Client: The target is a thermonuclease family protein from Synechococcaceae cyanobacterium SM2_3_2, with this sequence: MKYNLIPLLFIPFLQTSRIHISDGDTIRLDNQRIRLACIDAPESDQPFGSQSTQRLSQIVGNGSNLQVRTVDRDRYGRTIAKLYVGDLYVQEQLVRDGLAWVYTQCLNRCPTTAGSLLRAQEEAQVYRRGVWSSDESIAPWQWRQR

The starting design is a 72-residue minibinder: SLEQRKRDIKESIKENKELRSALRAAYKRAVELLKSGKPSKQIKDEFKNIKKALPKSREELIEQKKELKKLQ

The predicted pose of the binder on its target:
Amino acid sequence: MKYNLIPLLFIPFLQTSRIHISDGDTIRLDNQRIRLACIDAPESDQPFGSQSTQRLSQIVGNGSNLQVRTVDRDRYGRTIAKLYVGDLYVQEQLVRDGLAWVYTQCLNRCPTTAGSLLRAQEEAQVYRRGVWSSDESIAPWQWRQR
Amino acid sequence: SLEQRKRDIKESIKENKELRSALRAAYKRAVELLKSGKPSKQIKDEFKNIKKALPKSREELIEQKKELKKLQ
């Protein structure tokens, strides 16, 4: 009986990544919460909240091509990051779709992409996309105070 | 190190200037929209947000320059 000796190849550690979309500006990747920097999405109980969540899910898919670029951590240690899928800037796409506001008070976290975010928001406003389809929409930070 | 700290502050200054350039461009676009007689409440509110962000970023830039001077 021949022993079939298969050499133990160095197999790089394959990390199984799981992505869960919590809402339009928060994901969980391998149980780490990641807040999308420099934008604020509608709350889940706010108009366009579910659409924003669904759109983020569509863009990131299963996370196989997702790049996380950390820009800060909040006081609770949660990661604050810019997200890319290939060359697509996730925050910019959500803003262009009218499914998130640029959070101008925190743009110092995104200094090199602030211009693209502001132009994406202007485009969404001009074409009345998503939250801009009504003149009566309020920002999520105002919604939270009601 | 001191030299690394100086490099980090210089990079932050460069990035803050880029942010301020973007905010000034957005401010100009918003002013033109307001003049054209087409502003919704949402556009007026965004203009106010940009107006608030400009002096905030200027104050941060001033602090970064002061910090760099202390290290020189």

How does it sit on the target?

Consultant: Every structure and binding outcome here is computed rather than measured. Along the binder's first helix, Glu15 rests on target Pro111, and Leu19 on target Leu107, Asn108 and Pro111. Binder Ala22 and Ala26 meet target Ala114 and Leu118 respectively, while Arg29 forms a salt bridge with target Glu122.

From the binder's second helix, Gln42 lies against target Trp132 and Asp135, and Asn49 against target Thr104. Binder Glu46 hydrogen-bonds to target Gln121, and Lys56 to the backbone of target Gln105.

Client: Is the E18K/R29H variant predicted to bind less well than the starting design?

Consultant: Yes, far less well. Binder Glu18 only grazes target Pro111 and Thr112, whereas Arg29 pairs with target Glu122. A shorter, mostly uncharged histidine may replace it poorly, but the variant has no reliable placement to show which change matters.

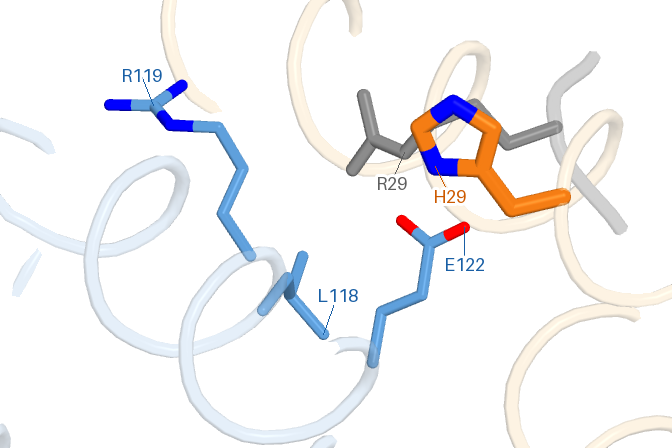
R29H beside target Leu118, Arg119 and Glu122, with the old side chain gray, the new one orange and target residues blue. These views use one predicted model apiece and draw its polar contacts as dashes; the discussion ignores those that don't recur across predictions.

Client: Is modelled binding diminished in the E15F/L19M variant?

Consultant: Yes, greatly diminished. Both positions keep their partners, with Phe15 also reaching target Thr112 and Met19 reaching target Ala114. The contacts do not explain the loss, and touching more of the target is no guarantee of improvement.

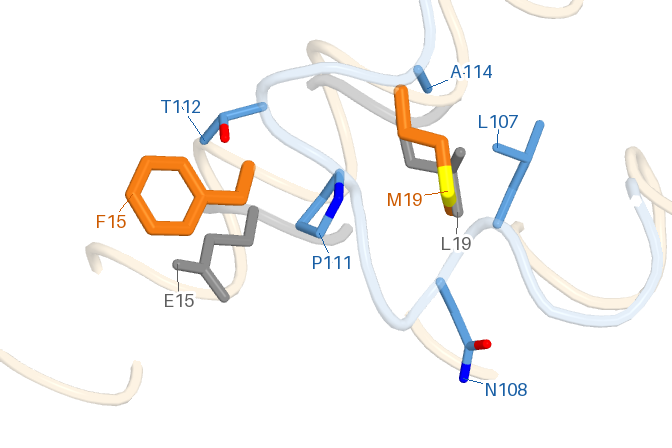
E15F/L19M with target Leu107, Asn108, Pro111, Thr112 and Ala114.

Client: State whether E15W/E46D is favourable or unfavourable for predicted binding.

Consultant: Strongly unfavourable, and no dependable complex emerges. Tryptophan adds bulk beside target Pro111, and aspartate may be too short to keep the hydrogen bond from binder Glu46 to target Gln121. Either could be responsible.

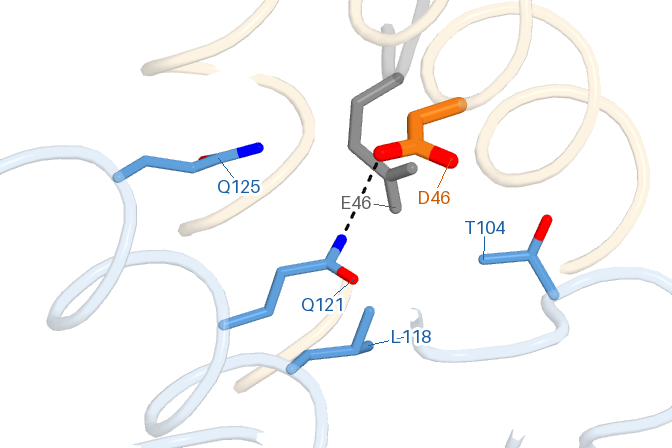
E46D with target Thr104, Leu118, Gln121 and Gln125.

Client: How does A22R/R29N compare with the starting design in expected affinity?

Consultant: It falls far short, with no convincing fit. Arginine may crowd the spot where the binder's small Ala22 meets target Ala114, while Asn29 lacks the charge to pair with target Glu122.

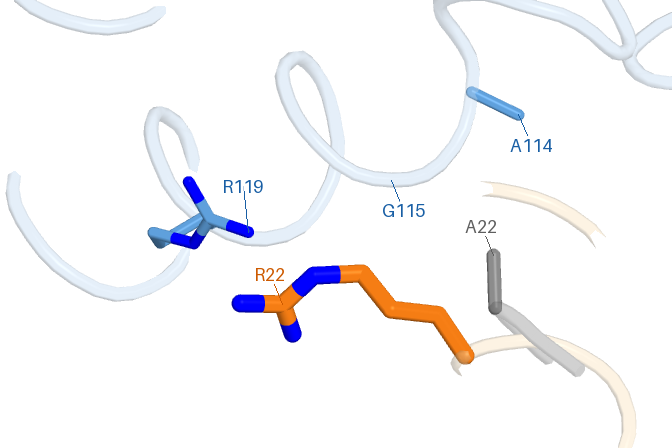
A22R with target Ala114, Gly115 and Arg119.

Client: Is L19M/L23Y expected to bind worse?

Consultant: Yes, far worse. Binder Leu19 normally nestles among target Leu107, Asn108 and Pro111, with Leu23 skimming target Leu107 and Leu118. Flexible methionine and bulky tyrosine may fit this largely nonpolar patch badly, though their new contacts are too uncertain to describe.

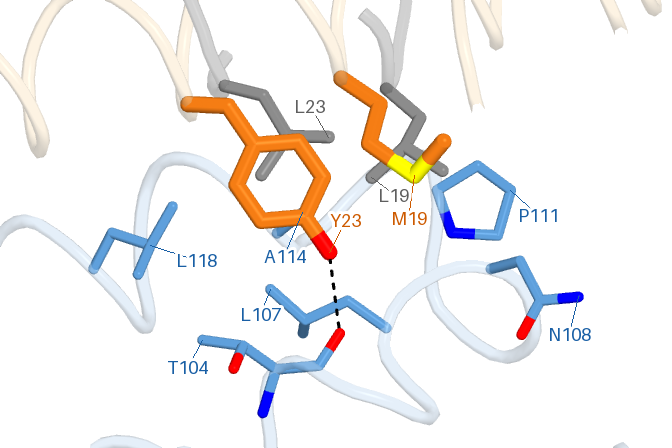
L19M/L23Y with target Leu107, Asn108, Pro111 and Leu118.

Client: Does E18I/K65Q bind less well than the starting design in the predictions?

Consultant: No, it is predicted to bind better. Ile18 settles against target Thr112, which glutamate only brushed, perhaps because a branched hydrocarbon suits threonine's methyl group. Binder position 65 has no lasting contact before or after, so Ile18 is the likelier contributor, though it is not tested alone. This becomes the best design so far, and both changes carry forward.

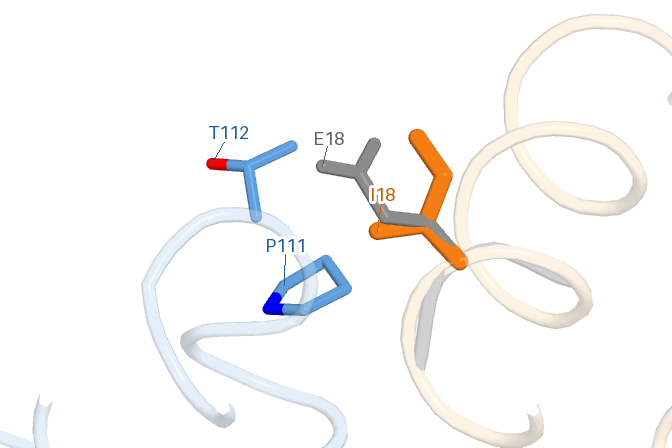
E18I with target Pro111 and Thr112.

Client: Is computed binding diminished when E15R/N49Q is added to that design?

Consultant: Yes, severely. The changes reverse the binder's charge beside target Pro111 and lengthen the amide side chain resting on target Thr104. Without a trustworthy arrangement for the variant, the cause stays open.

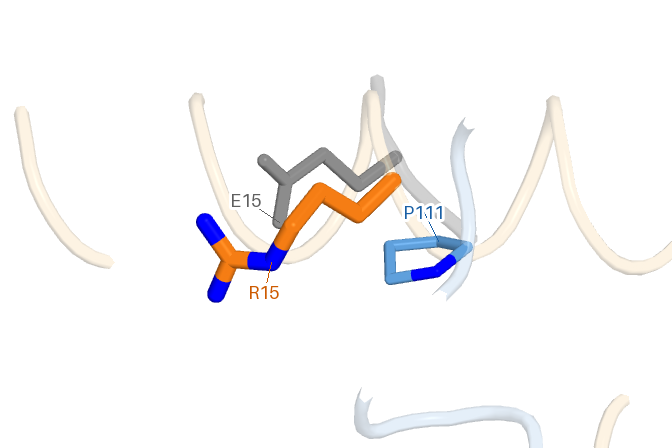
E15R near target Pro111, with the variant overlaid on the earlier design's pose.

Client: Is L19P/R29E predicted to be favourable or unfavourable?

Consultant: Very unfavourable, and the binder finds no clear position. Proline removes the leucine lying against target Leu107, Asn108 and Pro111, and probably distorts the first helix because it cannot donate a backbone hydrogen bond. Glu29 would also bring a like charge to target Glu122.

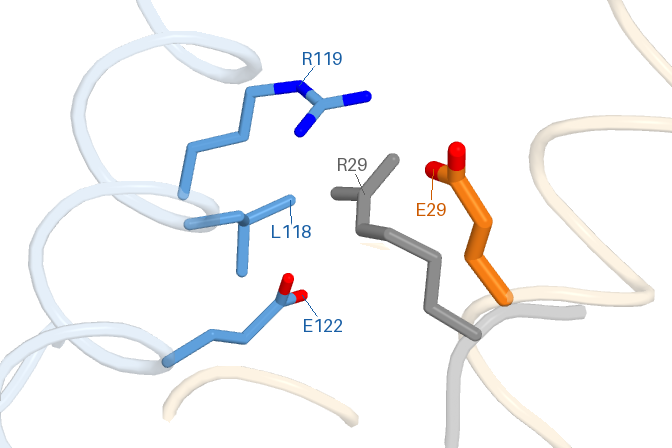
R29E near target Leu118, Arg119 and Glu122, overlaid on the earlier design's pose.

Client: I would like to know how R29A/E60R compares with the best design so far in predicted affinity.

Consultant: It falls short. Ala29 removes a positive charge near target Arg119, but gives up the salt bridge and hardly reaches target Glu122. Arg60 loses glutamate's faint touch on target Asn108. Binder Gln42 also lets go of target Asp135, and Lys56 of target Gln105, suggesting a wider loosening.

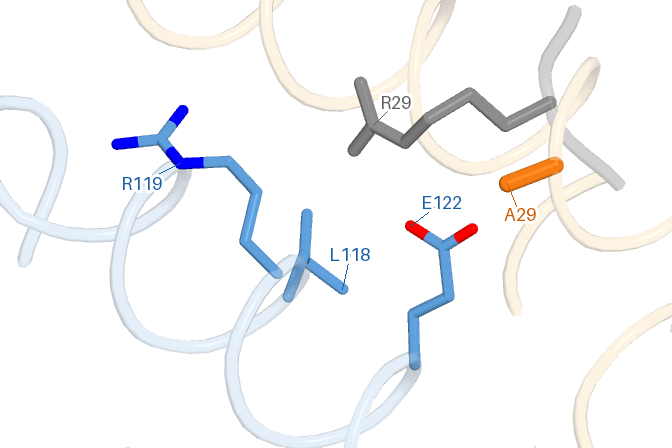
R29A with target Leu118, Arg119 and Glu122.

Client: Is R29W/A53W going to bind worse, by the predictions?

Consultant: Yes, much worse, with no credible bound position. One tryptophan replaces the partner of target Glu122, and the other replaces an alanine just within reach of target Thr104. There may be too little room for such large rings.

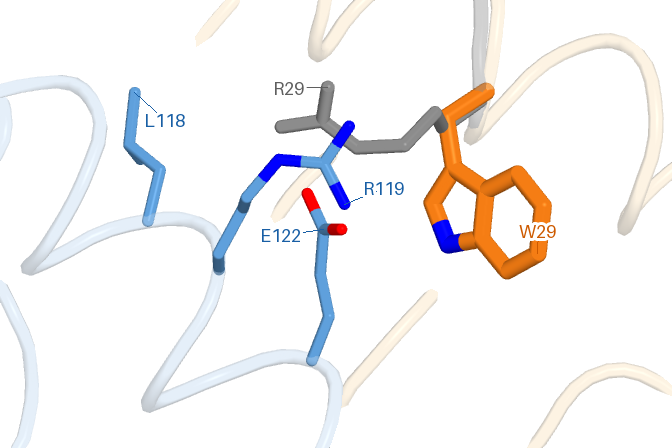
R29W near target Leu118, Arg119 and Glu122, overlaid on the earlier design's pose.

Client: Is L23I/I50D modelled to bind less well than the best design so far?

Consultant: Yes, far less well. Binder Leu23 and Ile50 both lie lightly against target Thr104. The variant sits differently, with both new residues on target Tyr76, and Asp50 hydrogen-bonding to it and forming a salt bridge with target Arg75. Putting a charge at a nonpolar position may upset the original fit.

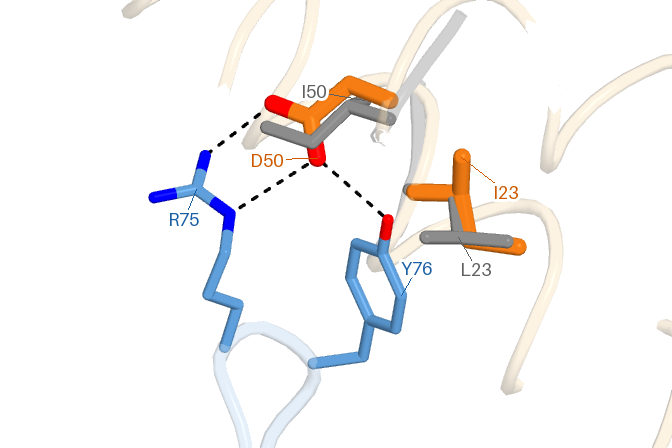
L23I/I50D with target Arg75 and Tyr76, the old binder overlaid on the new pose.

Client: Is predicted binding diminished in I18V/L19T?

Consultant: Yes, diminished. Val18 meets target Pro111 instead of Thr112, while Thr19 leaves Pro111 and hydrogen-bonds to target Asn108. Binder Lys56 loses its bond to target Gln105. New contacts form elsewhere with target Leu107 and Trp132, but seemingly do not make up for the smaller side chains.

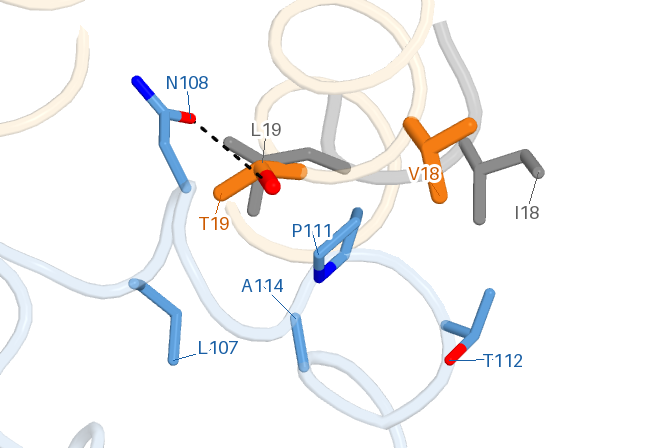
I18V/L19T with target Leu107, Asn108, Pro111 and Thr112.

Client: State whether S40T/E46Y is favourable or unfavourable for computed binding.

Consultant: Favourable. In the preceding design, Glu46 hydrogen-bonds to target Thr104 and Gln121. Tyr46 instead lies across target Leu118, Gln121 and Glu122, hydrogen-bonding to Glu122 and the Leu118 backbone. Binder Gln42 also gains a backbone hydrogen bond with target Gln125.

A ring tipped with a hydroxyl plausibly suits this mixed polar and nonpolar surface. Thr40, in the binder's loop, only grazes target Asp135 as serine did, although its share cannot be separated. Both changes join the best design so far.

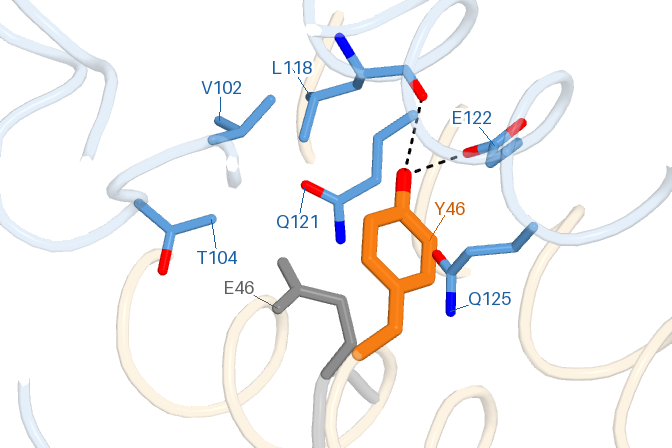
E46Y with target Thr104, Leu118, Gln121, Glu122 and Gln125.

Client: How does E32A/L33V compare with that new design in expected affinity?

Consultant: It matches it closely and is not kept. Binder position 32 has no lasting contact either way, and Val33 loses only a marginal touch on target Val126. A new hydrogen bond from Gln42 to the backbone of target Asp135 brings no evident net benefit.

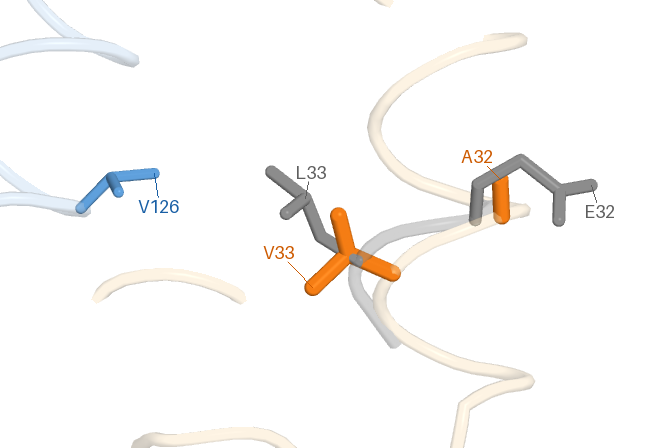
E32A/L33V with target Val126.

Client: Is L19I/L33Y predicted to bind worse?

Consultant: Yes, worse. Ile19 keeps leucine's partners and Tyr33 gains a hold on target Val126. However, binder Ile18, Tyr46 and Asn49 lose their packing against target Thr112, Gln121 and Thr104 respectively. Either the altered branching or the added ring may nudge the binder out of register.

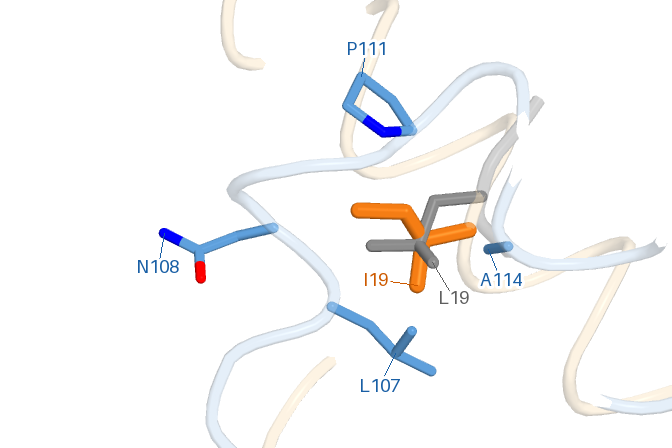
L19I with target Leu107, Asn108, Pro111 and Ala114.

Client: Is E59K/K69A expected to bind less well than the best design so far?

Consultant: No, about as well. Neither of these positions on the binder's second helix steadily engages the target, before or after, which probably explains why altering their charges matters little. The changes are not retained.

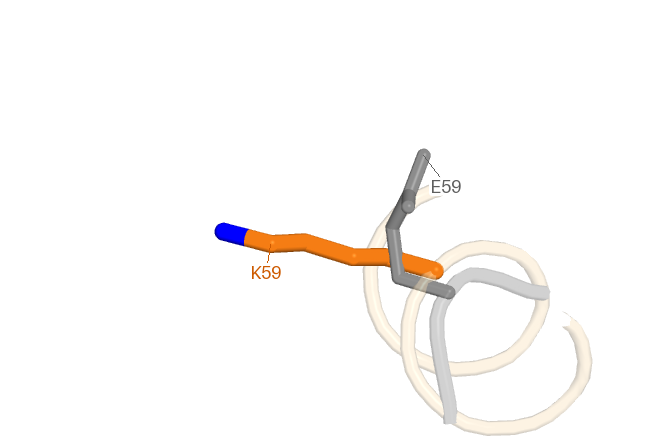
E59K, with no target residue close enough to be drawn.

Client: Is modelled binding diminished in R29Y/K52L?

Consultant: No, it is about the same. Tyr29 still leans on target Glu122 without a salt bridge, and Leu52 loses only a glancing contact with target Gln105. Binder Lys41 and Gln42 gain hydrogen bonds to the backbones of target Ser137 and Trp132, while Ala26 leaves target Leu118 and Gln42 loses its bond with target Gln125. Gains and losses may cancel, and the best design so far stands.

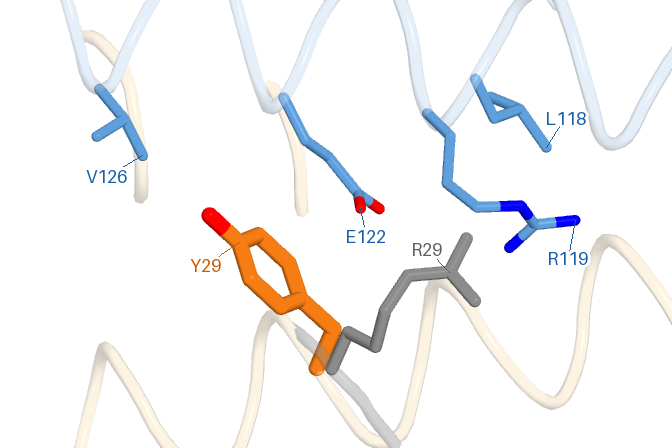
R29Y with target Leu118, Arg119, Glu122 and Val126.

Client: Is E15A/Y46W favourable or unfavourable in the predictions?

Consultant: Unfavourable. Ala15 still touches target Pro111. Trp46 covers target Val102, Thr104, Leu118 and Gln121 but lacks tyrosine's hydrogen bonds, and the bond from Gln42 to target Gln125 disappears. This suggests that the hydroxyl matters, though E15A may contribute too.

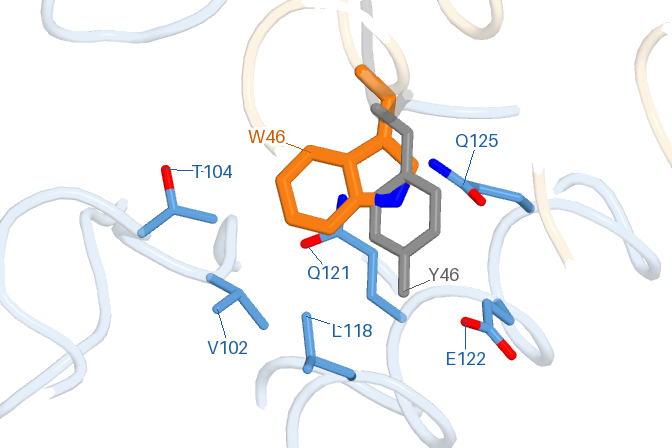
Y46W with target Val102, Thr104, Leu118, Gln121 and Glu122.

Client: How does N49D/E60Q compare with the best design so far in predicted affinity?

Consultant: It is a close match and is not adopted. Asp49 rests on target Thr104 as asparagine did, and Gln60 stays at the fringe of target Asn108. Both swaps roughly preserve shape, which may count for more than charge here.

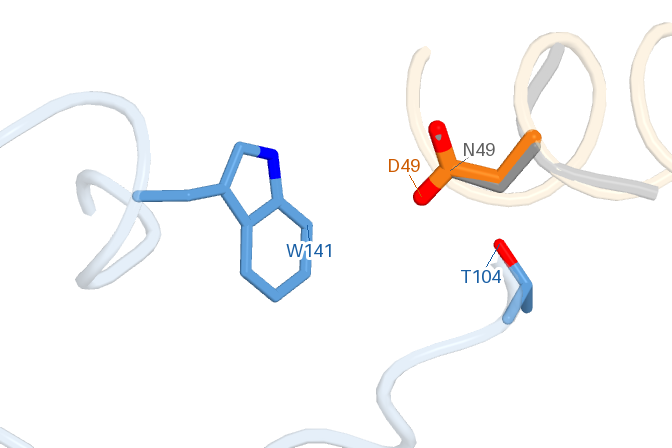
N49D with target Thr104 and Trp141.

Client: Which design is best overall?

Consultant: The one carrying E18I/S40T/E46Y/K65Q, which has a confidently modelled interface and is predicted to bind far better than the start: SLEQRKRDIKESIKENKILRSALRAAYKRAVELLKSGKPTKQIKDYFKNIKKALPKSREELIEQQKELKKLQ

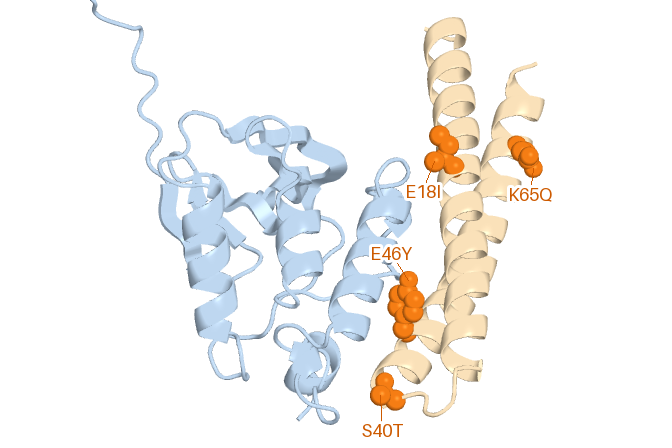
The whole final complex, with the target pale blue, the binder pale orange and side chains that differ from the start as orange spheres.

Client: What does this target want from a binder?

Consultant: The changes come in pairs, so preferences at single positions are inferences. On the binder's first helix, the predictions favour nonpolar side chains of a particular shape: Ile18 against target Thr112, and Leu19 against target Leu107, Asn108 and Pro111. Every variant replacing Leu19 or Glu15 fares worse. Small Ala22 and Ala26 fit against target Ala114 and Leu118. Binder position 29 seems to need a side chain that lies well against target Glu122, with arginine serving and tyrosine tolerated.

On the binder's second helix, they favour Tyr46, whose ring and hydroxyl engage target Leu118, Gln121 and Glu122. Support comes from Gln42 on target Trp132 and Asp135, Ile43 on target Gln125, asparagine or aspartate at 49 on target Thr104, and Lys56 bonding to target Gln105. Outlying binder positions such as 32, 59 and 69 look permissive.

The predictions argue against proline within the first helix, a charge at binder position 50, extra bulk at 22, 23 or 53, and aspartate or tryptophan at 46. They favour a close fit that preserves neighbouring contacts over simply touching more of the target.